The starting design is an antibody Fv modelled against the P2-like prophage tail protein X-like protein from Pseudomonadota. All structures and binding effects described here are inferred by computation, not measured.

Target sequence: MATYRAKEGEMVDEICQLYYGRTQGVVERVYAANRGLAALGPRLPAGTLVELPEVEGEVVESRRVKVPWSQEQ

Starting design: VH: QVQLVQSGAEVKKPGASVKVSCKASGYTSRDYLIHWVRQAPGQGLEWMGYIFFKNGVIKYNEKFKGKATMTSDTSASTAYMELSSLRSDDTAVYYCARSDLPSFSFEYWGQGTTVTVSS VL: DIVMTQSPSTLSASVGDRVTITCKASQSVSIYVAWYQQKPGKAPKLLISDATSLQSGVPSRFSGSGSGTEFTLTISSLQPDDFATYFCQQYYSLPLTFGQGTKLEIK

Predicted starting complex, target first:
């Protein structure tokens, strides 16, 4: 878990785009890890500390049902 | 120990391009930003933007969009900045510098790369 | 963009003097200011972060103060190694911006 200190007016989705490289599947995790963050509004005050939880970002190993051409994409 | 080592000085003609490298060593984590800062002769420091070393995500100072292109090679622990369509007023020392995520102050700096653009 | 204005531009002083350098922001930047020392031909060195926090390895004769729009760097007893150019930098908002510098010269 890492900690990010917001610059004035930054939004959670921008911070997620920076740290995770995406917003899908992570924005809600960040809000869940940071009680009260949503109450600050969409644009964060400078100095707001945002905890960035580790999220599942890798393809699960085990065994996958084969769909060959979908792997290529 | 954390080190940032930059490529050597470059002399270029107007209209050319140049690519400056910044190799990082002594790190145990990739949760840091590599910033590029320029210092023209007789002038102060200008922030050009950053690249997040973990995933290559970039933020440019709008002033340098179109002039600077930042990239990274994570396997080589190296960040790059390319300057295109060089003009004489691009003559400066270009620094790479590191910050962590809680602070955007620059704890570690490369030695600087002098780029001279002359006809 | 937030403009950081330093004063004075050049300061002449003697070893042992108390020296103060000022940085004024064009709008409030809270405490999010850093100070750097730069010697000729060298990269800047971080001295102070968050307006007042001394970096590890920086001599205690350096101190920072201020919040909002006005910030100061103080050297309590100037040493020969302290003759250099000093910059402030804000990181309250993007783009990050620096003061134009204060050159501290030996009298």
């Amino acid at each position: 878990m890492a900690t990010y200190r917001a610059k004035e007016g930054e939004m959670v989705d921008e911070i997620c785009q920076l740290y995770y490289g995406r917003t899908q599947g992570v924005v809600e995790r960040v809000y869940a890890a940071n009680r009260g963050l949503a109450a600050l509004g969409p644009r964060l005050p400078a100095g707001t500390l945002v905890e960035l939880p580790e999220v599942e970002g890798e393809v699960v190993e085990s065994r996958r049902v084969k769909v060959p051409w979908s792997q290529e994409q | 120990q954390v080190q940032l080592v930059q490529s050597g000085a470059e002399v270029k003609k107007p209209g050319a391009s140049v690519k400056v490298s910044c190799k990082a060593s002594g790190y145990t984590s990739r949760d840091y930003l590599i910033h590029w800062v320029r210092q023209a002769p007789g002038q102060g420091l200008e922030w050009m933007g950053y690249i997040f070393f973990k995933n290559g995500v970039i933020k440019y100072n709008e002033k340098f969009k179109g002039k600077a292109t930042m990239t990274s090679d994570t396997s080589a622990s190296t960040a790059y900045m390319e300057l295109s369509s060089l003009r004489s007023d691009d003559t400066a020392v270009y620094y790479c510098a590191r910050s962590d995520l809680p602070s955007f102050s620059f704890e570690y700096w490369g030695q600087g790369t002098t780029v001279t653009v002359s006809s | 963009d937030i403009v950081m204005t330093q004063s004075p531009s050049t300061l002449s002083a003697s070893v042992g003097d108390r020296v103060t350098i000022t940085c004024k922001a064009s709008q409030s930047v809270s405490i999010y200011v850093a100070w750097y020392q730069q010697k000729p031909g060298k990269a800047p060195k971080l001295l102070i972060s968050d307006a007042t926090s001394l970096q590890s390895g920086v001599p205690s004769r350096f101190s920072g103060s201020g919040s909002g729009t006005e910030f100061t760097l103080t050297i309590s007893s100037l040493q020969p190694d302290d003759f250099a150019t000093y910059f402030c930098q804000q990181y309250y908002s993007l783009p990050l911006t620096f003061g134009q510098g204060t050159k501290l010269e030996i009298k």

Binder residues are marked HC (heavy chain) or LC (light chain), and unmarked residues belong to the target. Numbering runs sequentially along each chain.

CDR-H2 sits against a target helix. HC Tyr50, HC Phe52 and HC Val57 surround Leu18, while HC Lys54 and HC Asp31 of CDR-H1 hydrogen-bond to Tyr19. CDR-H3 lies along the strand residues Tyr4, Arg5 and Lys7. LC Asp50 forms a salt bridge with Arg5, and LC Tyr32 and LC Tyr92 extend the interface to Glu8, Ala46 and Gly47.

## HC Phe52 to Asp

Changing HC Phe52 to Asp in CDR-H2 is disfavored by the calculation. The phenyl ring rests on Leu18 and Tyr19, whereas the mutant cannot be placed reliably. A short, charged side chain probably suits this hydrophobic patch poorly.

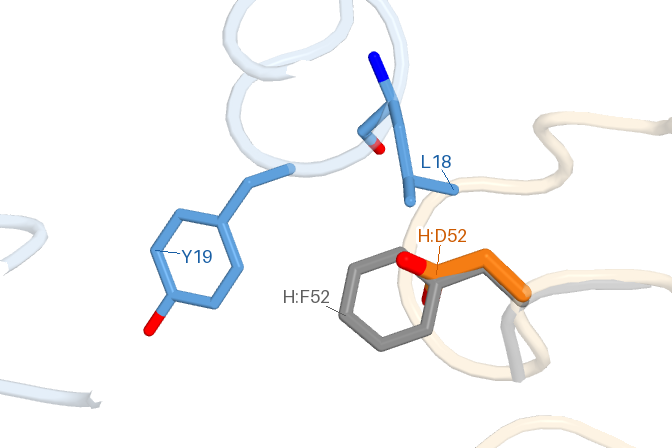
HC Phe52 to Asp is overlaid on the earlier pose, with the old side chain gray, the new one orange, and target Leu18 and Tyr19 blue. Dashes in these pictures mark polar contacts in a single prediction; a bond that most other predictions lack is treated as absent in the text.

## LC Leu94 to Tyr

LC Leu94 to Tyr, in CDR-L3, is favored and carried forward. Leucine only grazes Lys7 and Glu10, while tyrosine lies against both and hydrogen-bonds to Tyr4. Its reach and hydroxyl may suit this polar patch, though the new contacts need not be the cause of the gain.

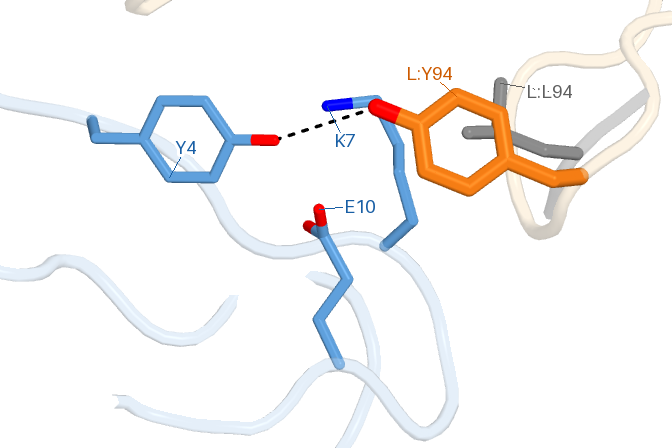
LC Leu94 to Tyr is shown with target Tyr4, Lys7 and Glu10.

## LC Ser93 to Asn

The calculation disfavors LC Ser93 to Asn. This CDR-L3 serine brushes Lys7 and Glu8; asparagine brushes only Glu8, and the binder shifts. Such faint contacts offer no clear explanation.

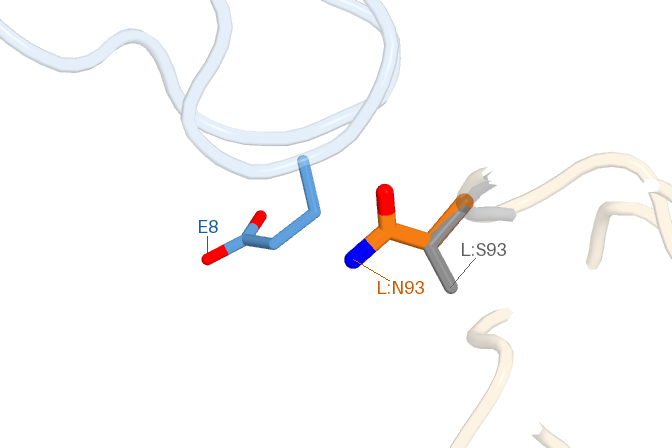
LC Ser93 to Asn appears beside target Glu8, with the old binder overlaid on the new pose.

## LC Tyr91 to Phe

LC Tyr91 to Phe is favored, and this CDR-L3 mutant becomes the best design so far. Both rings make only marginal contact with Arg5 and Lys7, so the contacts do not reveal why removing the hydroxyl helps.

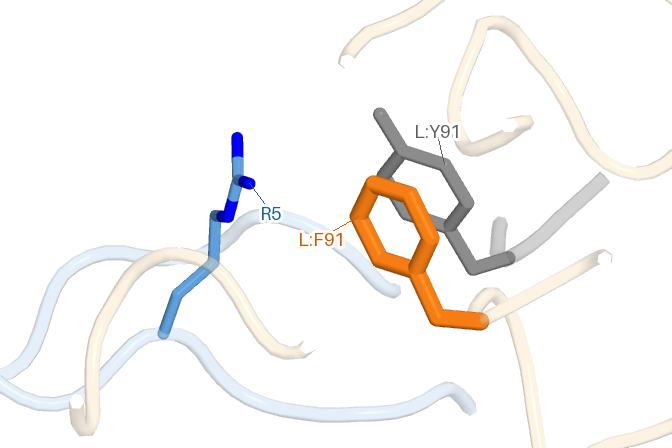
LC Tyr91 to Phe is shown with target Arg5.

## HC Phe52 to Trp

HC Phe52 to Trp is strongly disfavored. Phenylalanine fits against Leu18 and Tyr19, but with tryptophan no dependable pose emerges. The larger ring may be too bulky for this space.

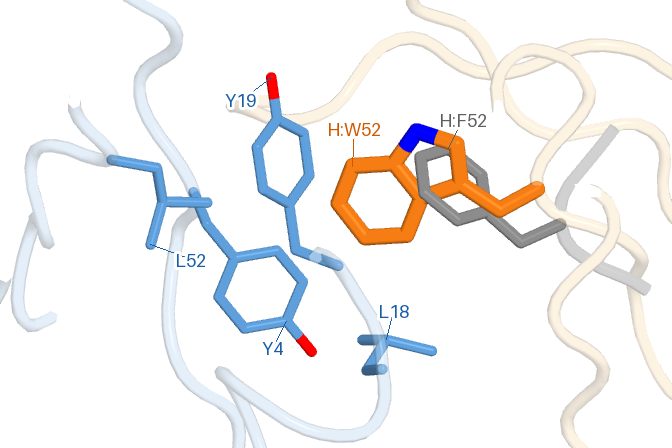
HC Phe52 to Trp is drawn with target Tyr4, Leu18, Tyr19 and Leu52.

## HC Ser103 to Glu

The calculation strongly disfavors HC Ser103 to Glu in CDR-H3. A backbone hydrogen bond to Arg5 gives way to a salt bridge with the same residue. HC Pro102 gains contact with Tyr4 but loses its own backbone bond to Arg5, and HC Lys54 and HC Leu101 stop packing against Tyr19. These losses appear to outweigh the new charge pair.

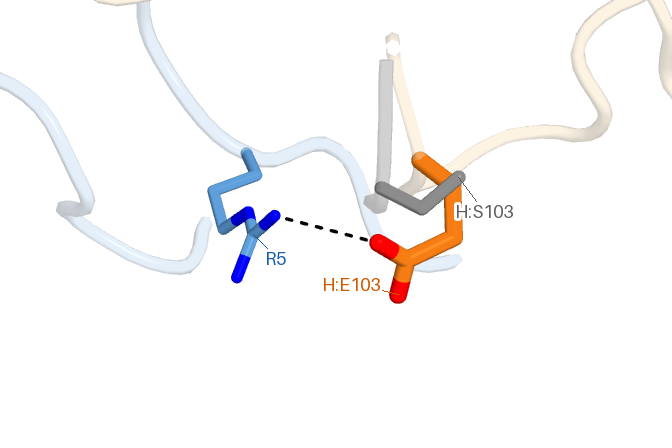
HC Ser103 to Glu is shown beside target Arg5.

## HC Asn55 to Asp

HC Asn55 to Asp, in CDR-H2, is disfavored by a wide margin. Asparagine hydrogen-bonds to the backbone of Leu18 and Tyr19, while the mutant's placement is uncertain. Aspartate has a similar shape but lacks the amide donor, and would likely face backbone carbonyls with a negative charge.

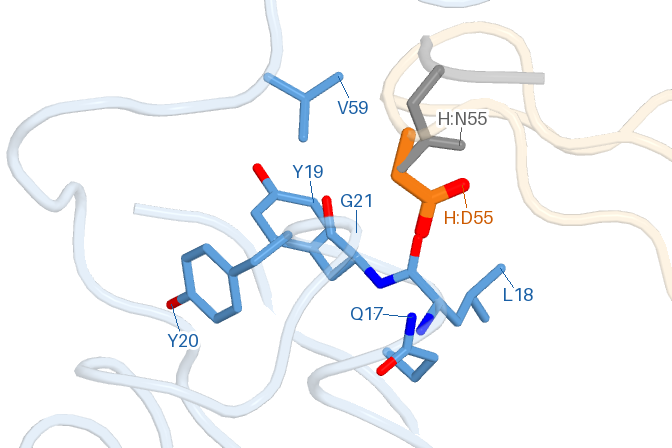
HC Asn55 to Asp is overlaid on the earlier pose near target Gln17, Leu18, Tyr19, Tyr20 and Gly21.

## HC Phe52 to Val

Mutating HC Phe52 to Val is heavily disfavored. Valine still meets Leu18 but no longer reaches Tyr19, and the binder moves. Hydrophobicity alone seems insufficient without the shape to span both residues.

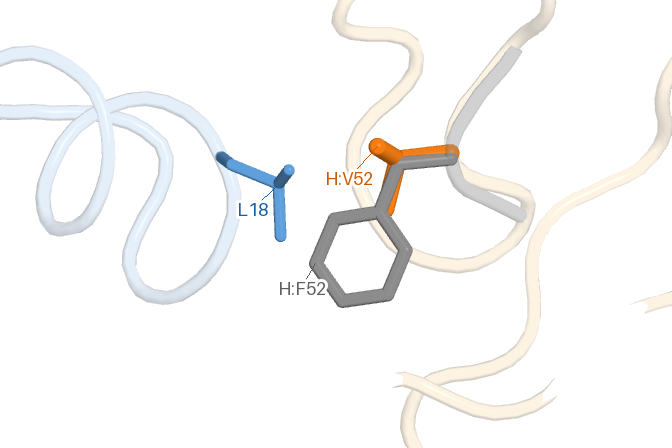
HC Phe52 to Val appears with target Leu18, with the old binder overlaid on the new pose.

## LC Tyr92 to Arg

LC Tyr92 to Arg is strongly disfavored by the calculation. This CDR-L3 tyrosine pairs backbone to backbone with Glu8, hydrogen-bonds to it through the side chain too, and leans on Glu8 and Ala46. Arginine yields no trustworthy pose despite the nearby acid. Its long, positive side chain may be unwelcome on a surface that also carries Arg5 and Lys7.

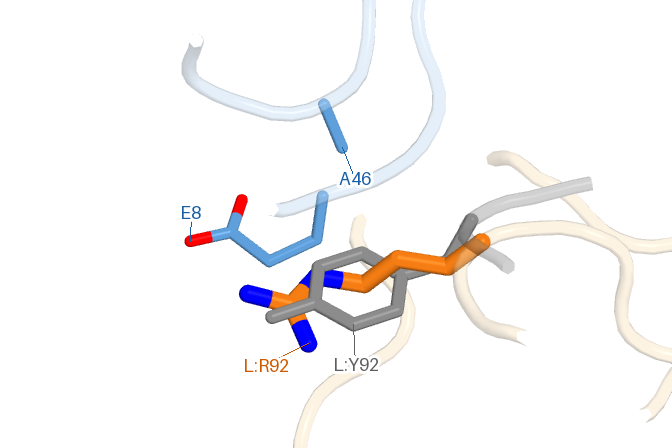
LC Tyr92 to Arg is shown with target Glu8 and Ala46.

## HC Pro102 to Ile

The calculation favors HC Pro102 to Ile, and this CDR-H3 mutation is kept. Isoleucine preserves proline's backbone hydrogen bond to Arg5 and adds packing against Thr3 and Arg5. The gain plausibly comes from a branched side chain covering more of the strand.

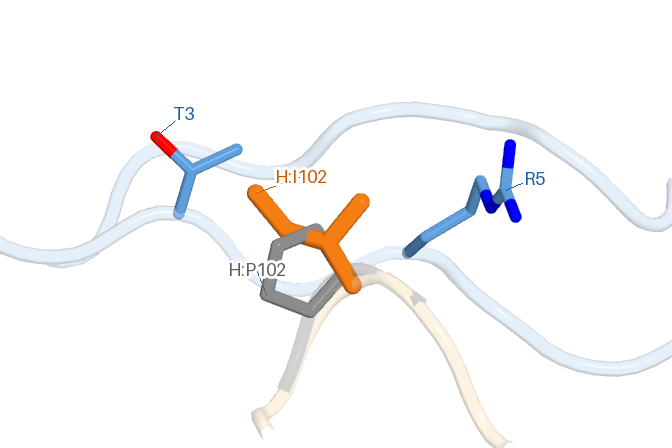
HC Pro102 to Ile is drawn with target Thr3 and Arg5.

## HC Val57 to Leu

HC Val57 to Leu, in CDR-H2, is disfavored. Either side chain rests on Leu18, so the contacts leave the result unexplained. The more compact valine may simply fit better.

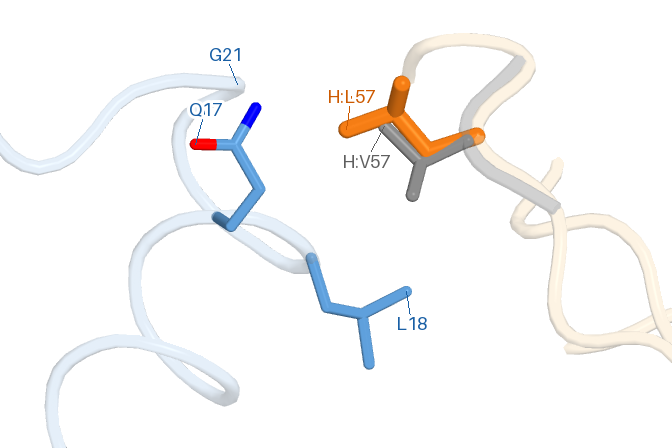
HC Val57 to Leu is shown with target Gln17, Leu18 and Gly21.

## LC Tyr94 to Ile

LC Tyr94 to Ile comes out about level with the best design so far, so tyrosine stays. Isoleucine just skims Lys7, giving up the bond to Tyr4 and the contact with Glu10. Elsewhere, HC Ile102 gains packing against Tyr4 and HC Lys54 loses packing against Tyr19. The new contact may compensate, but tyrosine's interactions appear dispensable.

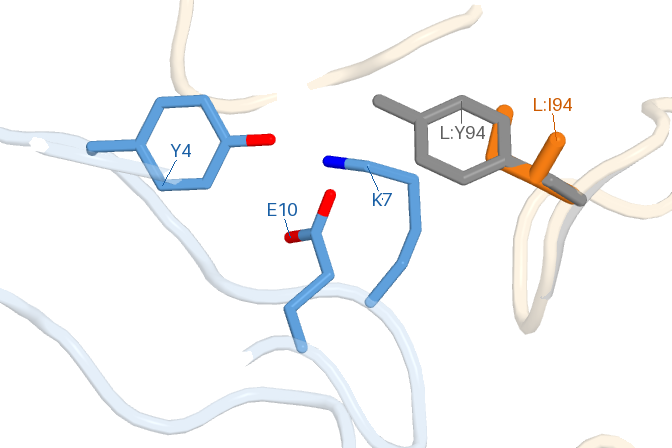
LC Tyr94 to Ile appears with target Tyr4, Lys7 and Glu10.

## HC Leu101 to Glu

HC Leu101 to Glu is sharply disfavored. This CDR-H3 leucine touches both Tyr4 on the strand and Tyr19 on the helix, while its backbone pairs with that of Arg5. The mutant has no reliable placement, probably because burying a carboxylate between those rings is costly.

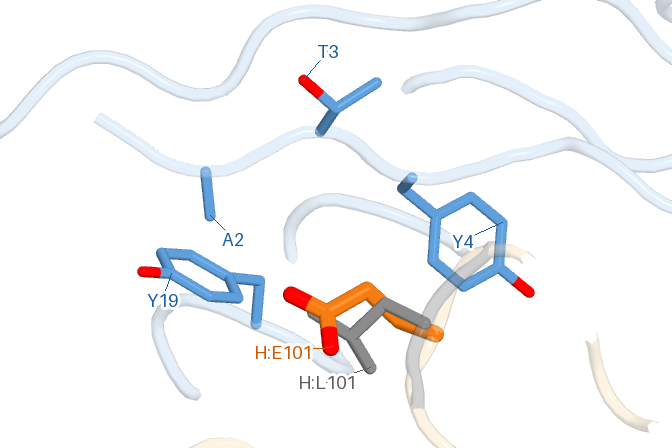
HC Leu101 to Glu is overlaid on the earlier pose with target Ala2, Thr3, Tyr4 and Tyr19.

## LC Tyr32 to Met

LC Tyr32 to Met, in CDR-L1, is essentially neutral and is not adopted. The binder shifts, but methionine covers Arg5, Ala46 and Gly47 as tyrosine does, suggesting that an aromatic ring is optional here.

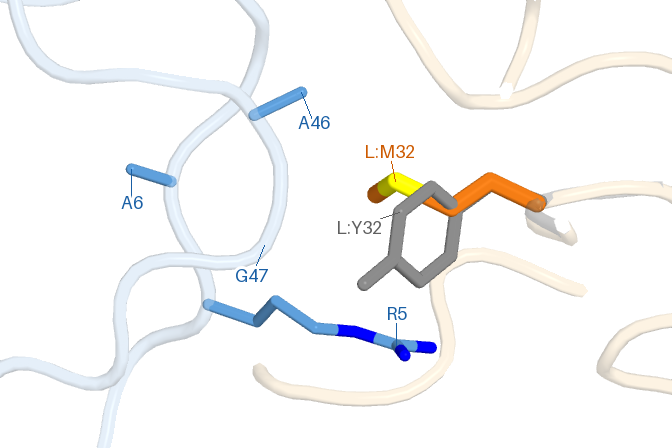
LC Tyr32 to Met appears with target Arg5, Ala6, Ala46 and Gly47, with the old binder overlaid on the new pose.

## LC Phe91 to Asp

LC Phe91 to Asp is favored by the calculation and carried forward. Where the ring scarcely reaches Arg5 and Lys7, aspartate forms a salt bridge with Arg5, joining LC Asp50. HC Ile102 also gains contact with Tyr4. Charge complementarity is the likely benefit, since arginine can engage more than one carboxylate.

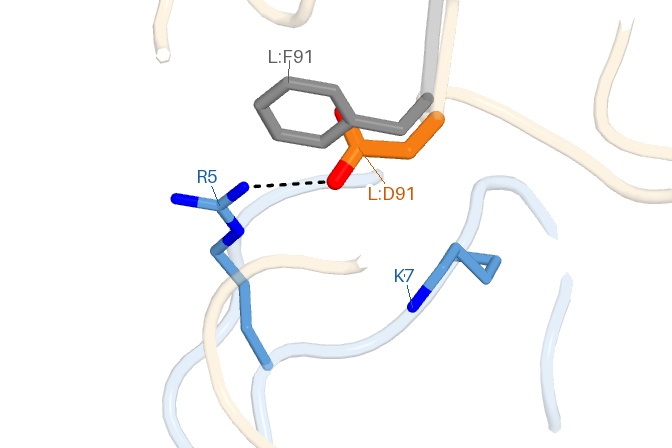
LC Phe91 to Asp is shown with target Arg5 and Lys7.

## LC Tyr32 to Phe

The calculation is indifferent to LC Tyr32 to Phe, and tyrosine remains. Both rings lie against Arg5, Ala46 and Gly47, so the hydroxyl seems to add little.

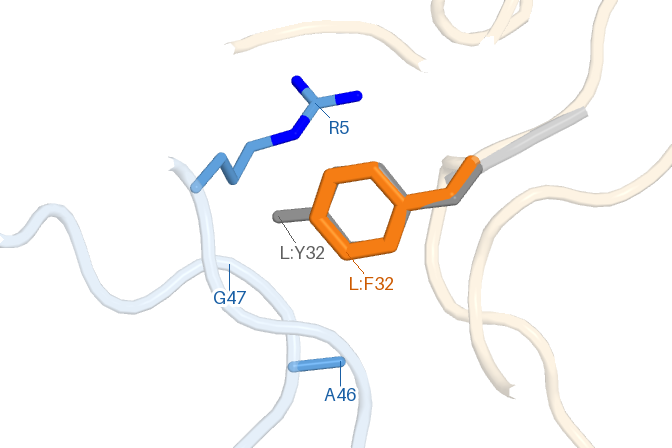
LC Tyr32 to Phe is drawn with target Arg5, Ala46 and Gly47.

## LC Tyr92 to Asn

LC Tyr92 to Asn makes little difference and is not kept. The backbone pairing with Glu8 survives, while the side-chain hydrogen bond and the packing against Glu8 and Ala46 disappear. HC Ile102 also loses contact with Tyr4. The backbone interaction may therefore matter more than the ring.

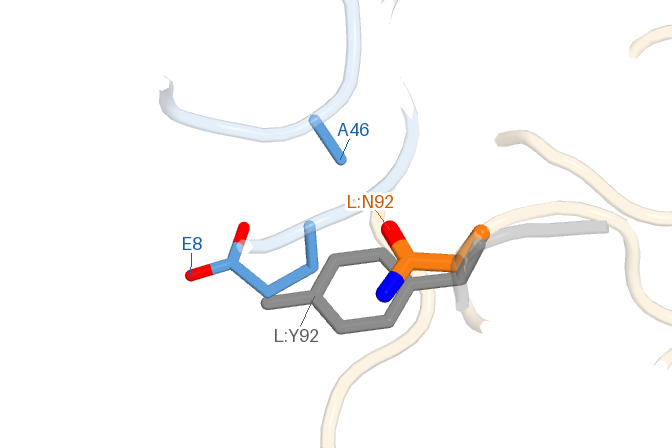
LC Tyr92 to Asn is shown with target Glu8 and Ala46.

## The resulting design

The best design overall combines HC Pro102 to Ile, LC Leu94 to Tyr and LC Tyr91 to Asp, the last by way of phenylalanine. It is strongly favored over the start, and its interface is predicted with confidence.

Final design: VH: QVQLVQSGAEVKKPGASVKVSCKASGYTSRDYLIHWVRQAPGQGLEWMGYIFFKNGVIKYNEKFKGKATMTSDTSASTAYMELSSLRSDDTAVYYCARSDLISFSFEYWGQGTTVTVSS VL: DIVMTQSPSTLSASVGDRVTITCKASQSVSIYVAWYQQKPGKAPKLLISDATSLQSGVPSRFSGSGSGTEFTLTISSLQPDDFATYFCQQDYSYPLTFGQGTKLEIK

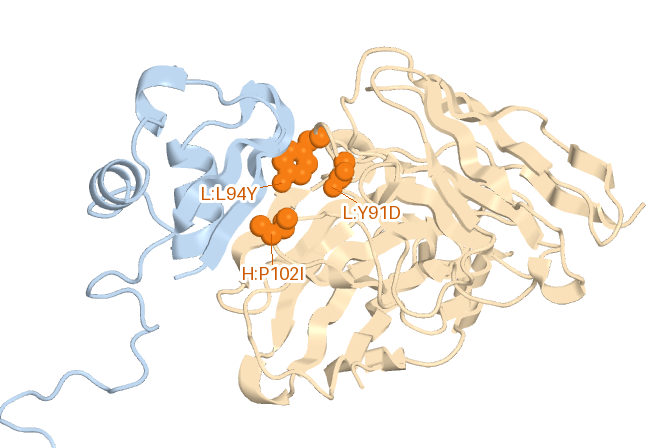
The final complex has the target in pale blue and the binder in pale orange, with side chains that differ from the start as orange spheres.

## What the predictions favor

At the target helix, the predictions favor closely fitted hydrophobic side chains: HC Phe52 across Leu18 and Tyr19, HC Val57 on Leu18, and HC Leu101 between Tyr19 and Tyr4. HC Asn55 supplies a neutral hydrogen-bond donor to the helix backbone. Along the strand, they favor intact CDR-H3 backbone bonds to Arg5, branched packing from HC Ile102, and acids at LC positions 50 and 91 to pair with Arg5.

Other sites allow more choice. LC position 32 accepts Tyr, Phe or Met, LC position 92 accepts Tyr or Asn with the backbone bond to Glu8 intact, and LC position 94 does about equally well with Tyr or Ile.

The calculation argues against acids at HC positions 52, 55, 101 and 103, even where a salt bridge forms at the last of these. It also disfavors Trp or Val at HC position 52, Leu at HC position 57, Arg at LC position 92 and Asn at LC position 93.